# Tuning a minibinder against endoribonuclease YbeY

A tryptophan sits on one of the helices lining this site on YbeY, a Patescibacteria endoribonuclease. Around it lie hydrophobic strand residues and a cluster of histidines. The binder, a 76-residue miniprotein, began with its first helix against the strands and the loop after its second helix among the histidines. All structures and binding outcomes here were computed, not measured.

Target sequence: MTIVEYNNFTIQRRTKGTIPNVPFLELKNALLGKKYELSLVFPTLKESIELHTAWKNKSNPVNILSFPLDDNEGEIFITLSKARSEARKYGRTYHNHLIFLFIHGCLHLKGMVHGDKMEEAEKFWCSKFFI

Starting binder: SLRELYHLLRFLVLAKFLKQLREAAASSENSELYEEYYEYYQSEDQGVLPKKFRKKFRKKIRKIRRKLRKIEKKQQ

The predicted pose of the binder on its target:
């Protein structure tokens, strides 16, 4: 387990493997603000399945889960093996797909739901971070 | 480390609360609060805890943090 702590932002790597050099802190501060307390977790595959079972009684791992815990607090889970395979499926680099997923999760924490407005916001933020 | 233990316990508490919420929703409770959050509960990638459960989660996490701080001080 590796834990990286910034002001109001914690990144936990509970799984092994290489994580691309994604500017998570810059993204988090831009999307949610410096005062928003965010926990980003990369769970093990077993933990990802445990979350999906607890939440929806499913036996497959989650891709990404965003949990708003308070007006200025939230938690995001991203299953890295799923993100890697999904990047290949869409013809993206692993790096760029992780940026997209993190933006996606942050927009959910801002209260957005799937639809045209969220897709427009995703395009805006992705272009701002050159993806 | 105690920091690693905190994060493990935080994960376990979240999983427990998600299971409790799913079970409550499955029982078709008459609570207006649970009905209001059903559409968010059905989300594929967004887990929304009702406000009451979010408060309970935060309260539990604060208690764990306080207990771990006491253990850390005794180890000094």
């Amino acid at each position: 387990m590796t834990i990286v702590e910034y002001n109001n932002f914690t990144i936990q790597r509970r799984t092994k493997g290489t994580i691309p050099n994604v500017p998570f802190l810059e993204l988090k501060n831009a999307l949610l603000g410096k005062k928003y307390e965010l926990s980003l977790v990369f769970p093990t595959l077993k933990e990802s399945i445990e979350l999906h079972t607890a939440w929806k009684n499913k036996s497959n791992p989650v891709n990404i889960l965003s949990f708003p815990l308070d007006d200025n607090e939230g938690e995001i889970f991203i299953t890295l093996s799923k993100a890697r395979s999904e990047a290949r499926k869409y013809g993206r680099t692993y790096h760029n797909h992780l940026i997209f997923l993190f933006i996606h999760g942050c927009l959910h924490l801002k209260g957005m739901v799937h639809g045209d407005k969220m897709e427009e916001a995703e395009k805006f933020w992705c272009s701002k971070f050159f993806i | 480390s105690l920091r690693e233990l905190y994060h493990l316990l935080r994960f376990l508490v979240l999983a427990k609360f998600l299971k409790q919420l799913r079970e409550a929703a499955a029982s078709s409770e008459n609570s207006e609060l649970y009905e209001e959050y059903y559409e968010y509960y059905q989300s594929e990638d967004q887990g929304v805890l009702p406000k009451k459960f979010r408060k309970k989660f935060r309260k539990k996490i604060r208690k764990i943090r306080r207990k771990l701080r006491k253990i850390e001080k005794k180890q000094q």

Each round was compared with the working design, the best one up to that point. Substitutions always refer to the binder.

## Round 1: p.Ser43Val

The p.Ser43Val substitution was a predicted loss for binding. Serine and valine both hydrogen-bonded to target Lys56 through the loop's backbone, so the contacts did not explain it. A β-branched side chain may have suited the loop poorly.

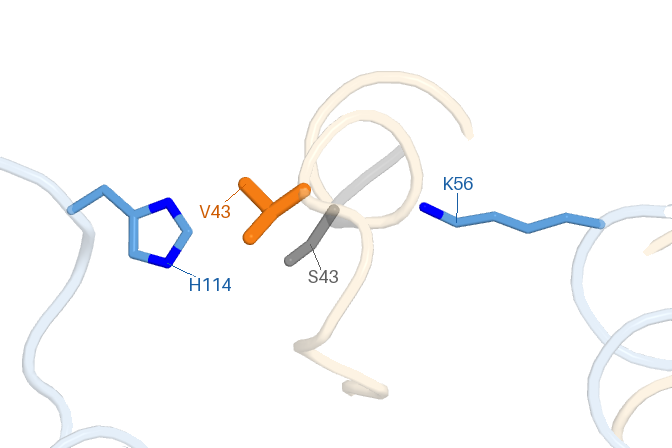
Binder p.Ser43Val near target Lys56 and His114, with the old side chain gray, the new one orange and target residues blue. These views use one predicted model apiece and draw its polar contacts as dashes; the text follows the consensus of the predictions, so the two can differ.

## Round 2: p.Glu39Tyr

When p.Glu39Tyr was modeled, the complex was stabilized. The glutamate in helix 2 had made no consistent target contact, whereas tyrosine just reached target Val113. An aromatic ring plausibly suited that nonpolar neighbor better than a charge, though the contact was faint and binder Leu14 slipped off target Phe67. This became the working design.

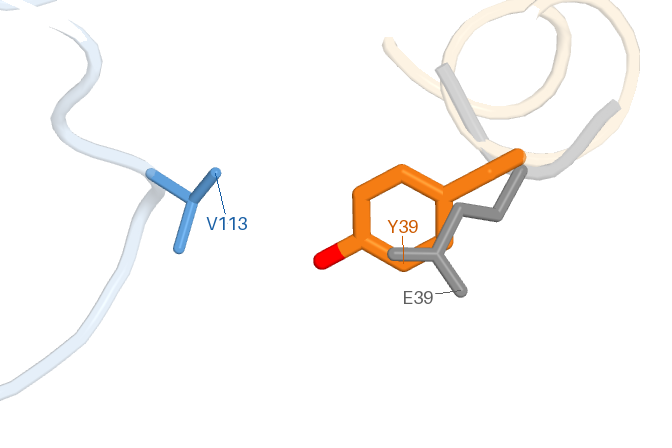
Binder p.Glu39Tyr beside target Val113.

## Round 3: p.Leu18Phe

With p.Leu18Phe, predicted binding was diminished. Leucine in helix 1 had rested against target Ala54, Trp55 and Phe67. Phenylalanine kept those partners and added Leu51, while binder Leu14 regained Phe67. The extra contact did not pay off, perhaps because the rigid ring fitted this hydrophobic patch less comfortably.

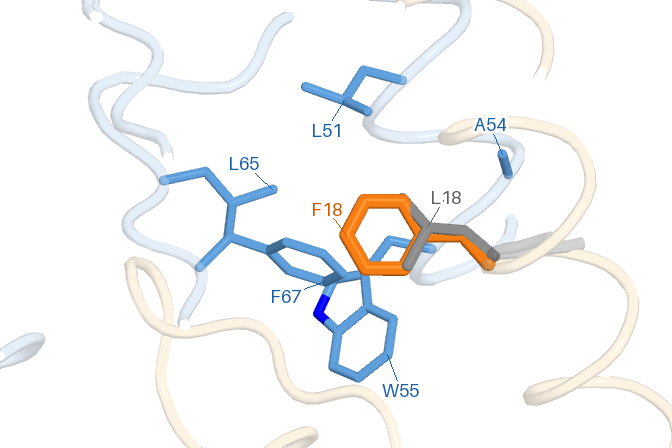
Binder p.Leu18Phe among target Leu51, Ala54, Trp55 and Phe67.

## Round 4: p.Gln46His

The p.Gln46His substitution was computed to be unfavorable for binding. The loop glutamine had both lain against target His108 and hydrogen-bonded to it, but histidine kept only the packing. Binder Tyr37 also left target Trp55. Either loss may have outweighed the contacts gained with target Phe67 and Leu69.

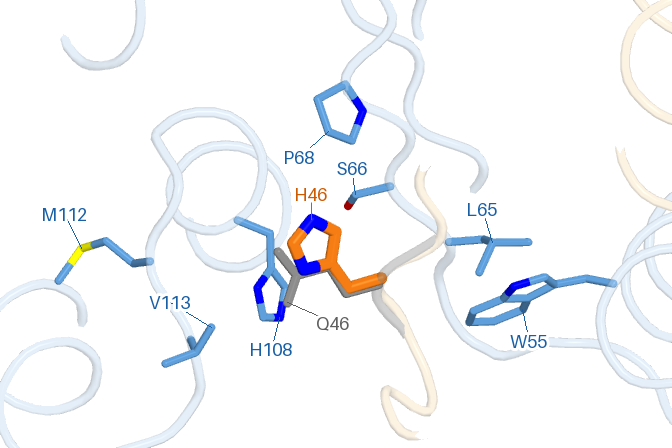
Binder p.Gln46His near target Ser66, His108 and Met112.

## Round 5: p.Leu18Pro/p.Gln46Ser/p.Val48Ser

The binder bearing p.Leu18Pro/p.Gln46Ser/p.Val48Ser was predicted to engage the target far less tightly than the working design. The model could not place it reliably. Binder Leu18 and Val48 had both touched target Trp55, and Gln46 had bonded to target His108. Proline tends to disrupt helices and serine offers little reach or hydrophobic surface, so each change was suspect.

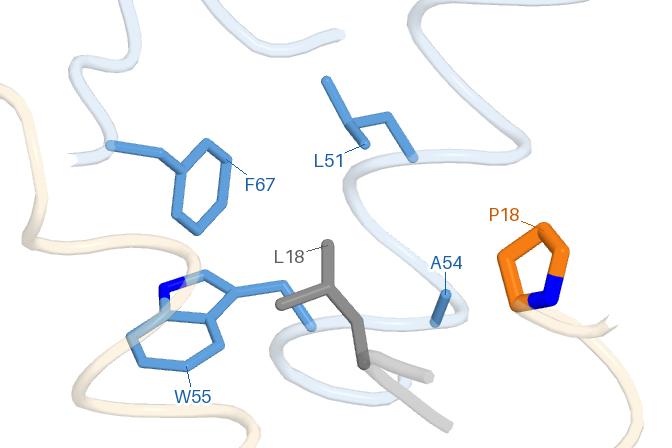
Binder p.Leu18Pro, overlaid on the working design's pose, near target Ala54, Trp55 and Phe67.

## Round 6: p.Glu44Leu/p.Leu49Ala/p.Arg58Asn

The predicted effect of p.Glu44Leu/p.Leu49Ala/p.Arg58Asn on binding was strongly detrimental. No dependable binding arrangement emerged. Binder Glu44 and Leu49 had only grazed the target, but Arg58 in helix 3 had formed salt bridges with target Asp70 and Glu73. Neutral asparagine cannot supply those, though its share of the loss was not isolated.

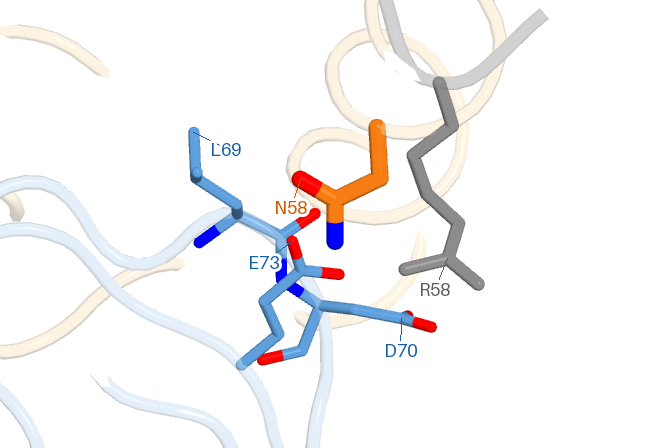
Binder p.Arg58Asn, overlaid on the working design's pose, near target Leu69, Asp70 and Glu73.

## Round 7: p.Phe11Lys/p.Leu14Lys/p.Leu18Ile

The combination p.Phe11Lys/p.Leu14Lys/p.Leu18Ile was a large predicted loss for binding. The binder's position became uncertain. The original residues formed a hydrophobic stripe along helix 1, covering target Leu51, Phe77, Trp55 and Phe67. Burying lysines there would probably be costly, and isoleucine's different shape may have contributed.

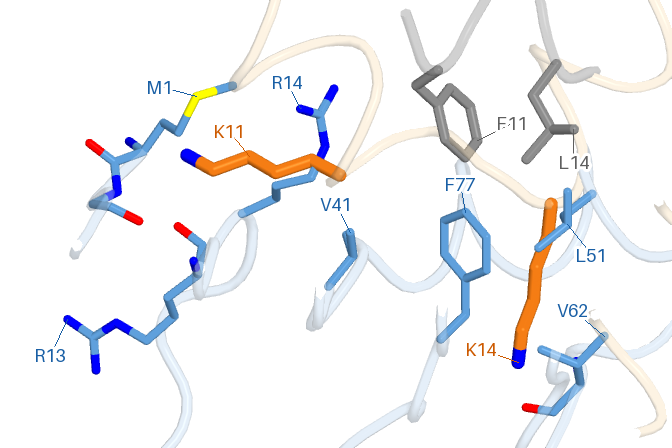
Binder p.Phe11Lys/p.Leu14Lys, overlaid on the working design's pose, near target Leu51 and Phe77.

## Round 8: p.Asp45Gln

When p.Asp45Gln was modeled, the complex was greatly destabilized. Aspartate had touched target Ile64, paired its backbone with Ser66, and hydrogen-bonded to His104, His108 and His114. With glutamine, no convincing placement was found. The longer side chain may have been too much to fit while the loop lay against the target strand.

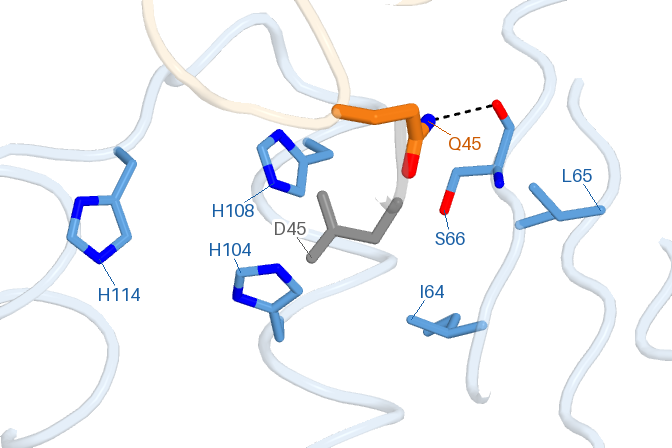
Binder p.Asp45Gln among target Ser66, His104, His108 and His114.

## Round 9: p.Glu44Arg

With p.Glu44Arg, predicted binding was sharply diminished. Glutamate had brushed target Lys56, Ile64 and Leu65, while arginine brushed only Lys56. Neighboring binder Ser43 lost its backbone bond to that lysine, and gains elsewhere did not compensate. Repulsion between the positive side chains could have shifted the loop.

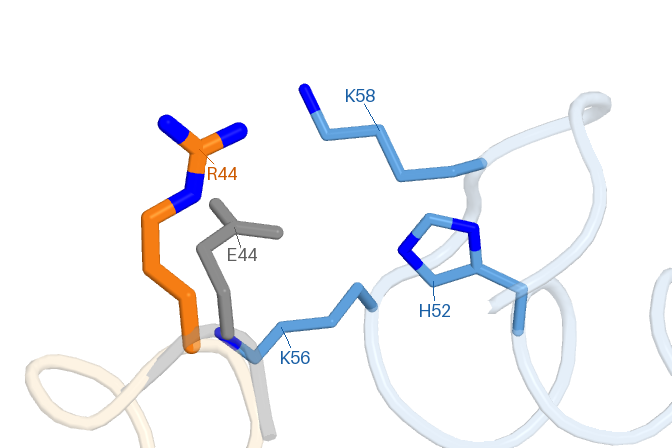
Binder p.Glu44Arg near target His52, Lys56 and Lys58.

## Round 10: p.Arg22Gln

The p.Arg22Gln substitution was computed to be roughly neutral for binding. Glutamine preserved arginine's hydrogen bonds to the backbone of target Thr53 and Ala54 but gave up its packing against Lys56 and Asn57. Hydrogen bonding thus seemed to matter more than charge at this helix 1 position. The working design kept arginine.

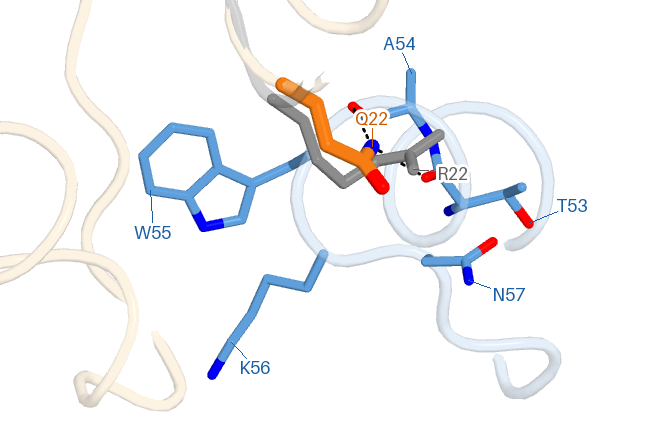
Binder p.Arg22Gln beside target Thr53, Ala54, Lys56 and Asn57.

## Round 11: p.Glu4Leu/p.Asp45Val/p.Leu49Glu

The binder bearing p.Glu4Leu/p.Asp45Val/p.Leu49Glu was expected to engage the target much less tightly than the working design. Its docking was unresolved. Binder Glu4 had lain against target Met1, Leu49 had skimmed Leu69, and Asp45 had sat among the histidines. Branched valine may have fitted that polar spot badly, but the other changes could not be excluded.

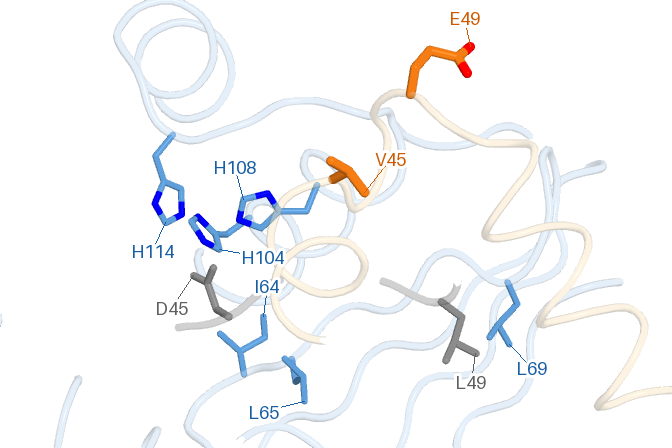
Binder p.Asp45Val/p.Leu49Glu, overlaid on the working design's pose, near target Leu69, His104, His108 and His114.

## Round 12: p.Glu4Asp/p.Gln46Glu/p.Leu49Ser

The modeled effect of p.Glu4Asp/p.Gln46Glu/p.Leu49Ser on binding was severely detrimental. No trustworthy complex formed. Shorter side chains replaced those touching target Met1 and Leu69. At target His108, glutamate lacked glutamine's hydrogen-bond donor and added charge beside binder Glu44 and Asp45. Any of these could have mattered.

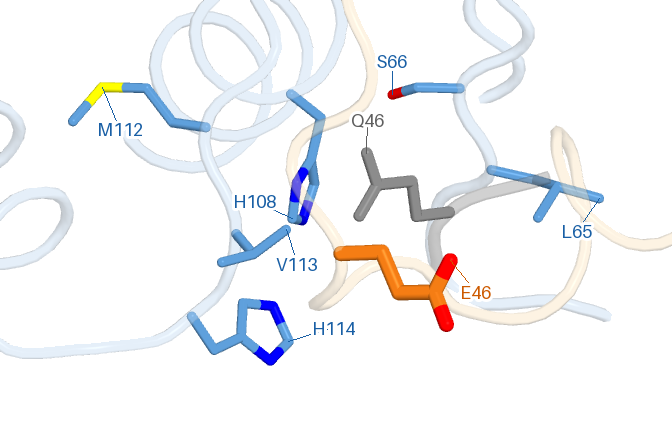
Binder p.Gln46Glu, overlaid on the working design's pose, near target Ser66, His108 and His114.

## Round 13: p.Leu18Ala/p.Gln46Lys/p.Phe57Ile

The combination p.Leu18Ala/p.Gln46Lys/p.Phe57Ile was a major predicted loss for binding. The model settled on no clear placement. Alanine offered less surface to the target's Trp55 patch, lysine replaced the amide bonded to His108, and isoleucine replaced the helix 3 ring against Leu69. Their effects could not be separated.

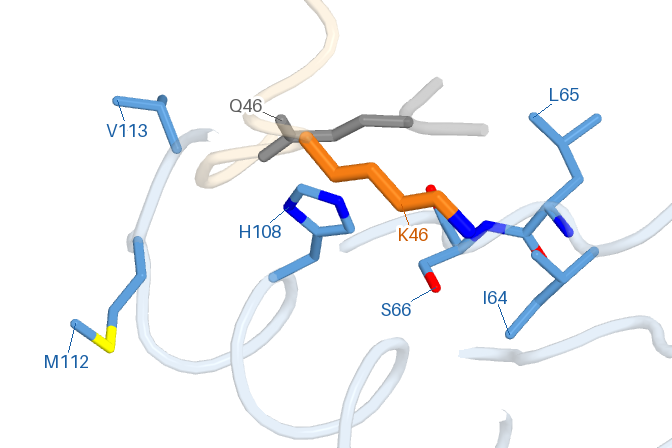
Binder p.Gln46Lys, overlaid on the working design's pose, near target Ser66, His108 and Met112.

## Round 14: p.Leu8Gln/p.Lys19Ile/p.Tyr41Trp

When p.Leu8Gln/p.Lys19Ile/p.Tyr41Trp was modeled, the complex was heavily destabilized. Binder position 8 traded light contact with target Arg14 and Glu47 for packing against Met1. Position 19 still met target Ala54, and position 41 still packed against Lys56 and bonded to it through the backbone. Binder Arg22 came off Lys56, but such modest shifts did not account for so large a drop.

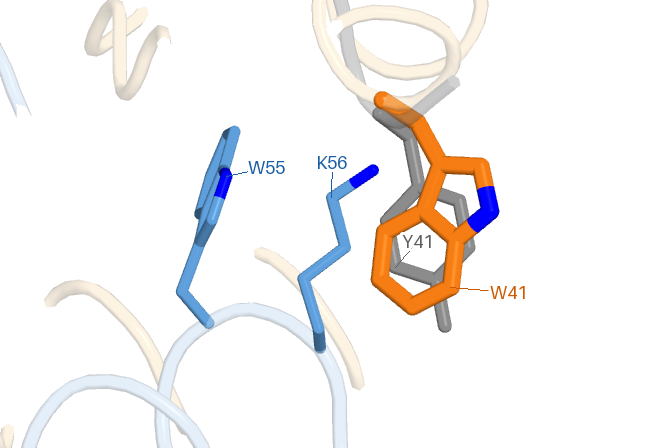
Binder p.Tyr41Trp beside target Trp55 and Lys56.

## Round 15: p.His7Gly/p.Glu44Leu/p.Arg58Lys

With p.His7Gly/p.Glu44Leu/p.Arg58Lys, predicted binding was greatly diminished. The binder could not be positioned with confidence. Its His7 had rested on target Ile3 and hydrogen-bonded to Gln12, and glycine removed that side chain while possibly loosening helix 1. Leucine erased the charge near target Lys56, and lysine may have imitated arginine's salt bridges imperfectly. No single cause was established.

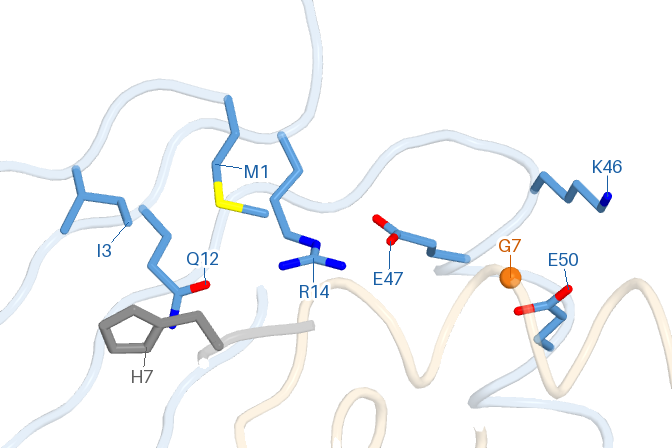
Binder p.His7Gly, overlaid on the working design's pose, near target Ile3, Gln12 and Arg14.

## Round 16: p.Ala15Val/p.Ser43Gln/p.Asp45Gly

The combination p.Ala15Val/p.Ser43Gln/p.Asp45Gly was computed to be favorable for binding, and it became the working design. Valine extended alanine's light touch on target Ala54 to Glu50 and Leu51. Glutamine gave up serine's bond to target Lys56, instead lying against Val113 and bonding to the His114 backbone. Glycine shed aspartate's histidine bonds but kept the backbone pairing with target Ser66 and bonded further to that residue.

Nearby, binder Tyr39 settled onto target Val113 and the Glu44 backbone bonded to His108, while helix 1 regained Phe67 and lost some packing on Leu51 and Ala54. Small, flexible glycine may have let the loop reseat, although no substitution could take sole credit. Evidently, the aspartate was replaceable in this combination.

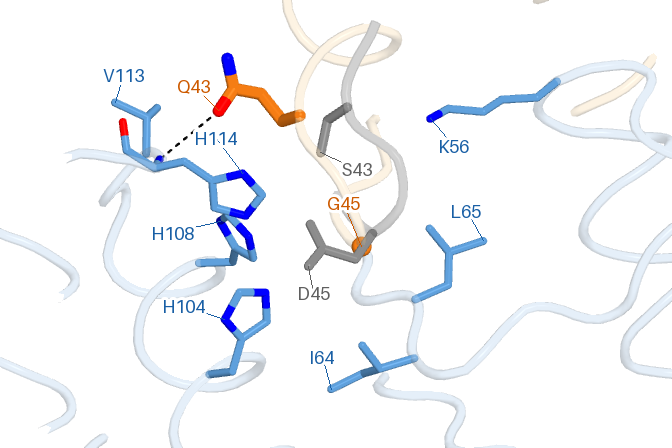
Binder p.Ser43Gln/p.Asp45Gly near target Lys56, His104, His108, Val113 and His114.

## Round 17: p.Val48Leu

The binder bearing p.Val48Leu was predicted to engage the target less tightly than the working design. Both side chains lay against target Trp55. New contacts appeared with target Leu51, Trp55 and Pro68, but binder Gly45 lost a backbone bond to Ser66. The larger leucine may have nudged the loop out of place.

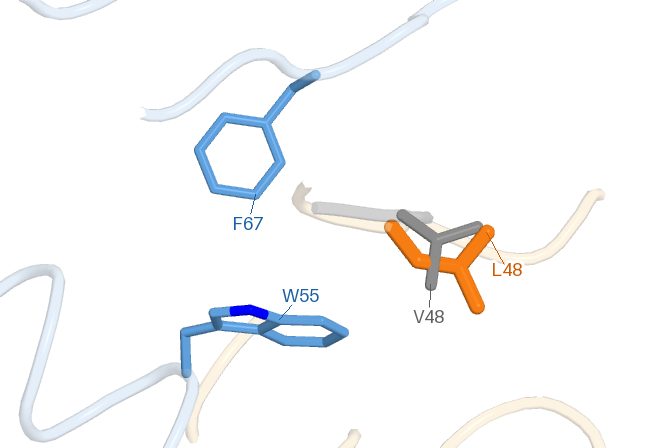
Binder p.Val48Leu beside target Trp55 and Phe67.

## What the predictions favor

The best design came from round 16 and carried p.Ala15Val/p.Glu39Tyr/p.Ser43Gln/p.Asp45Gly. Its interface was modeled with confidence, and its predicted binding was far better than the starting binder's.

Final binder: SLRELYHLLRFLVLVKFLKQLREAAASSENSELYEEYYYYYQQEGQGVLPKKFRKKFRKKIRKIRRKLRKIEKKQQ

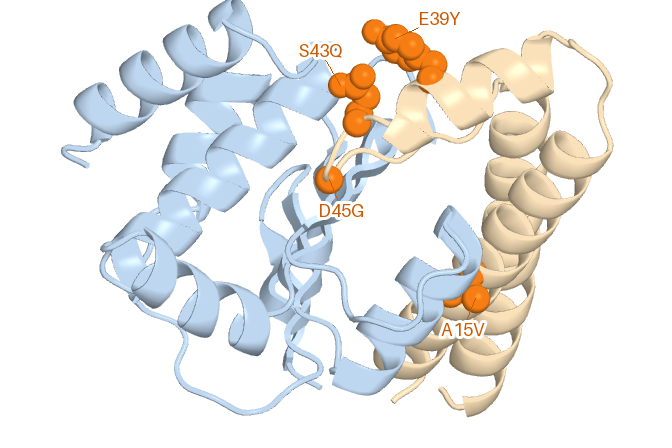
The final complex, with the target pale blue, the binder pale orange and side chains that differ from the start as orange spheres.

The predictions favored a hydrophobic face on helix 1, with binder Phe11, Leu14 and Leu18 covering target Phe77, Phe67 and Trp55. Binder Tyr37, Tyr40 and Val48 also surrounded that tryptophan. Bigger was not better: leucine beat phenylalanine at position 18, and valine beat leucine at 48.

In the loop, the best model paired the backbones of binder Gly45 and Gly47 with target Ser66, used Gln46 to hydrogen-bond to His108, and placed Tyr39 and Gln43 against Val113. Around the edges, binder His7 met target Gln12, Phe57 rested on Leu69, and Arg10 and Arg58 faced acidic Glu73, Glu75 and Asp70, though none of these four was tested alone. Position 22 accepted either hydrogen-bond donor tried, arginine or glutamine.

The clearest binder changes to avoid were glutamine at 45 and arginine at 44, followed by valine at 43 and histidine at 46. Judging from combined substitutions only, the predictions also argued against charge or proline in the hydrophobic face of helix 1.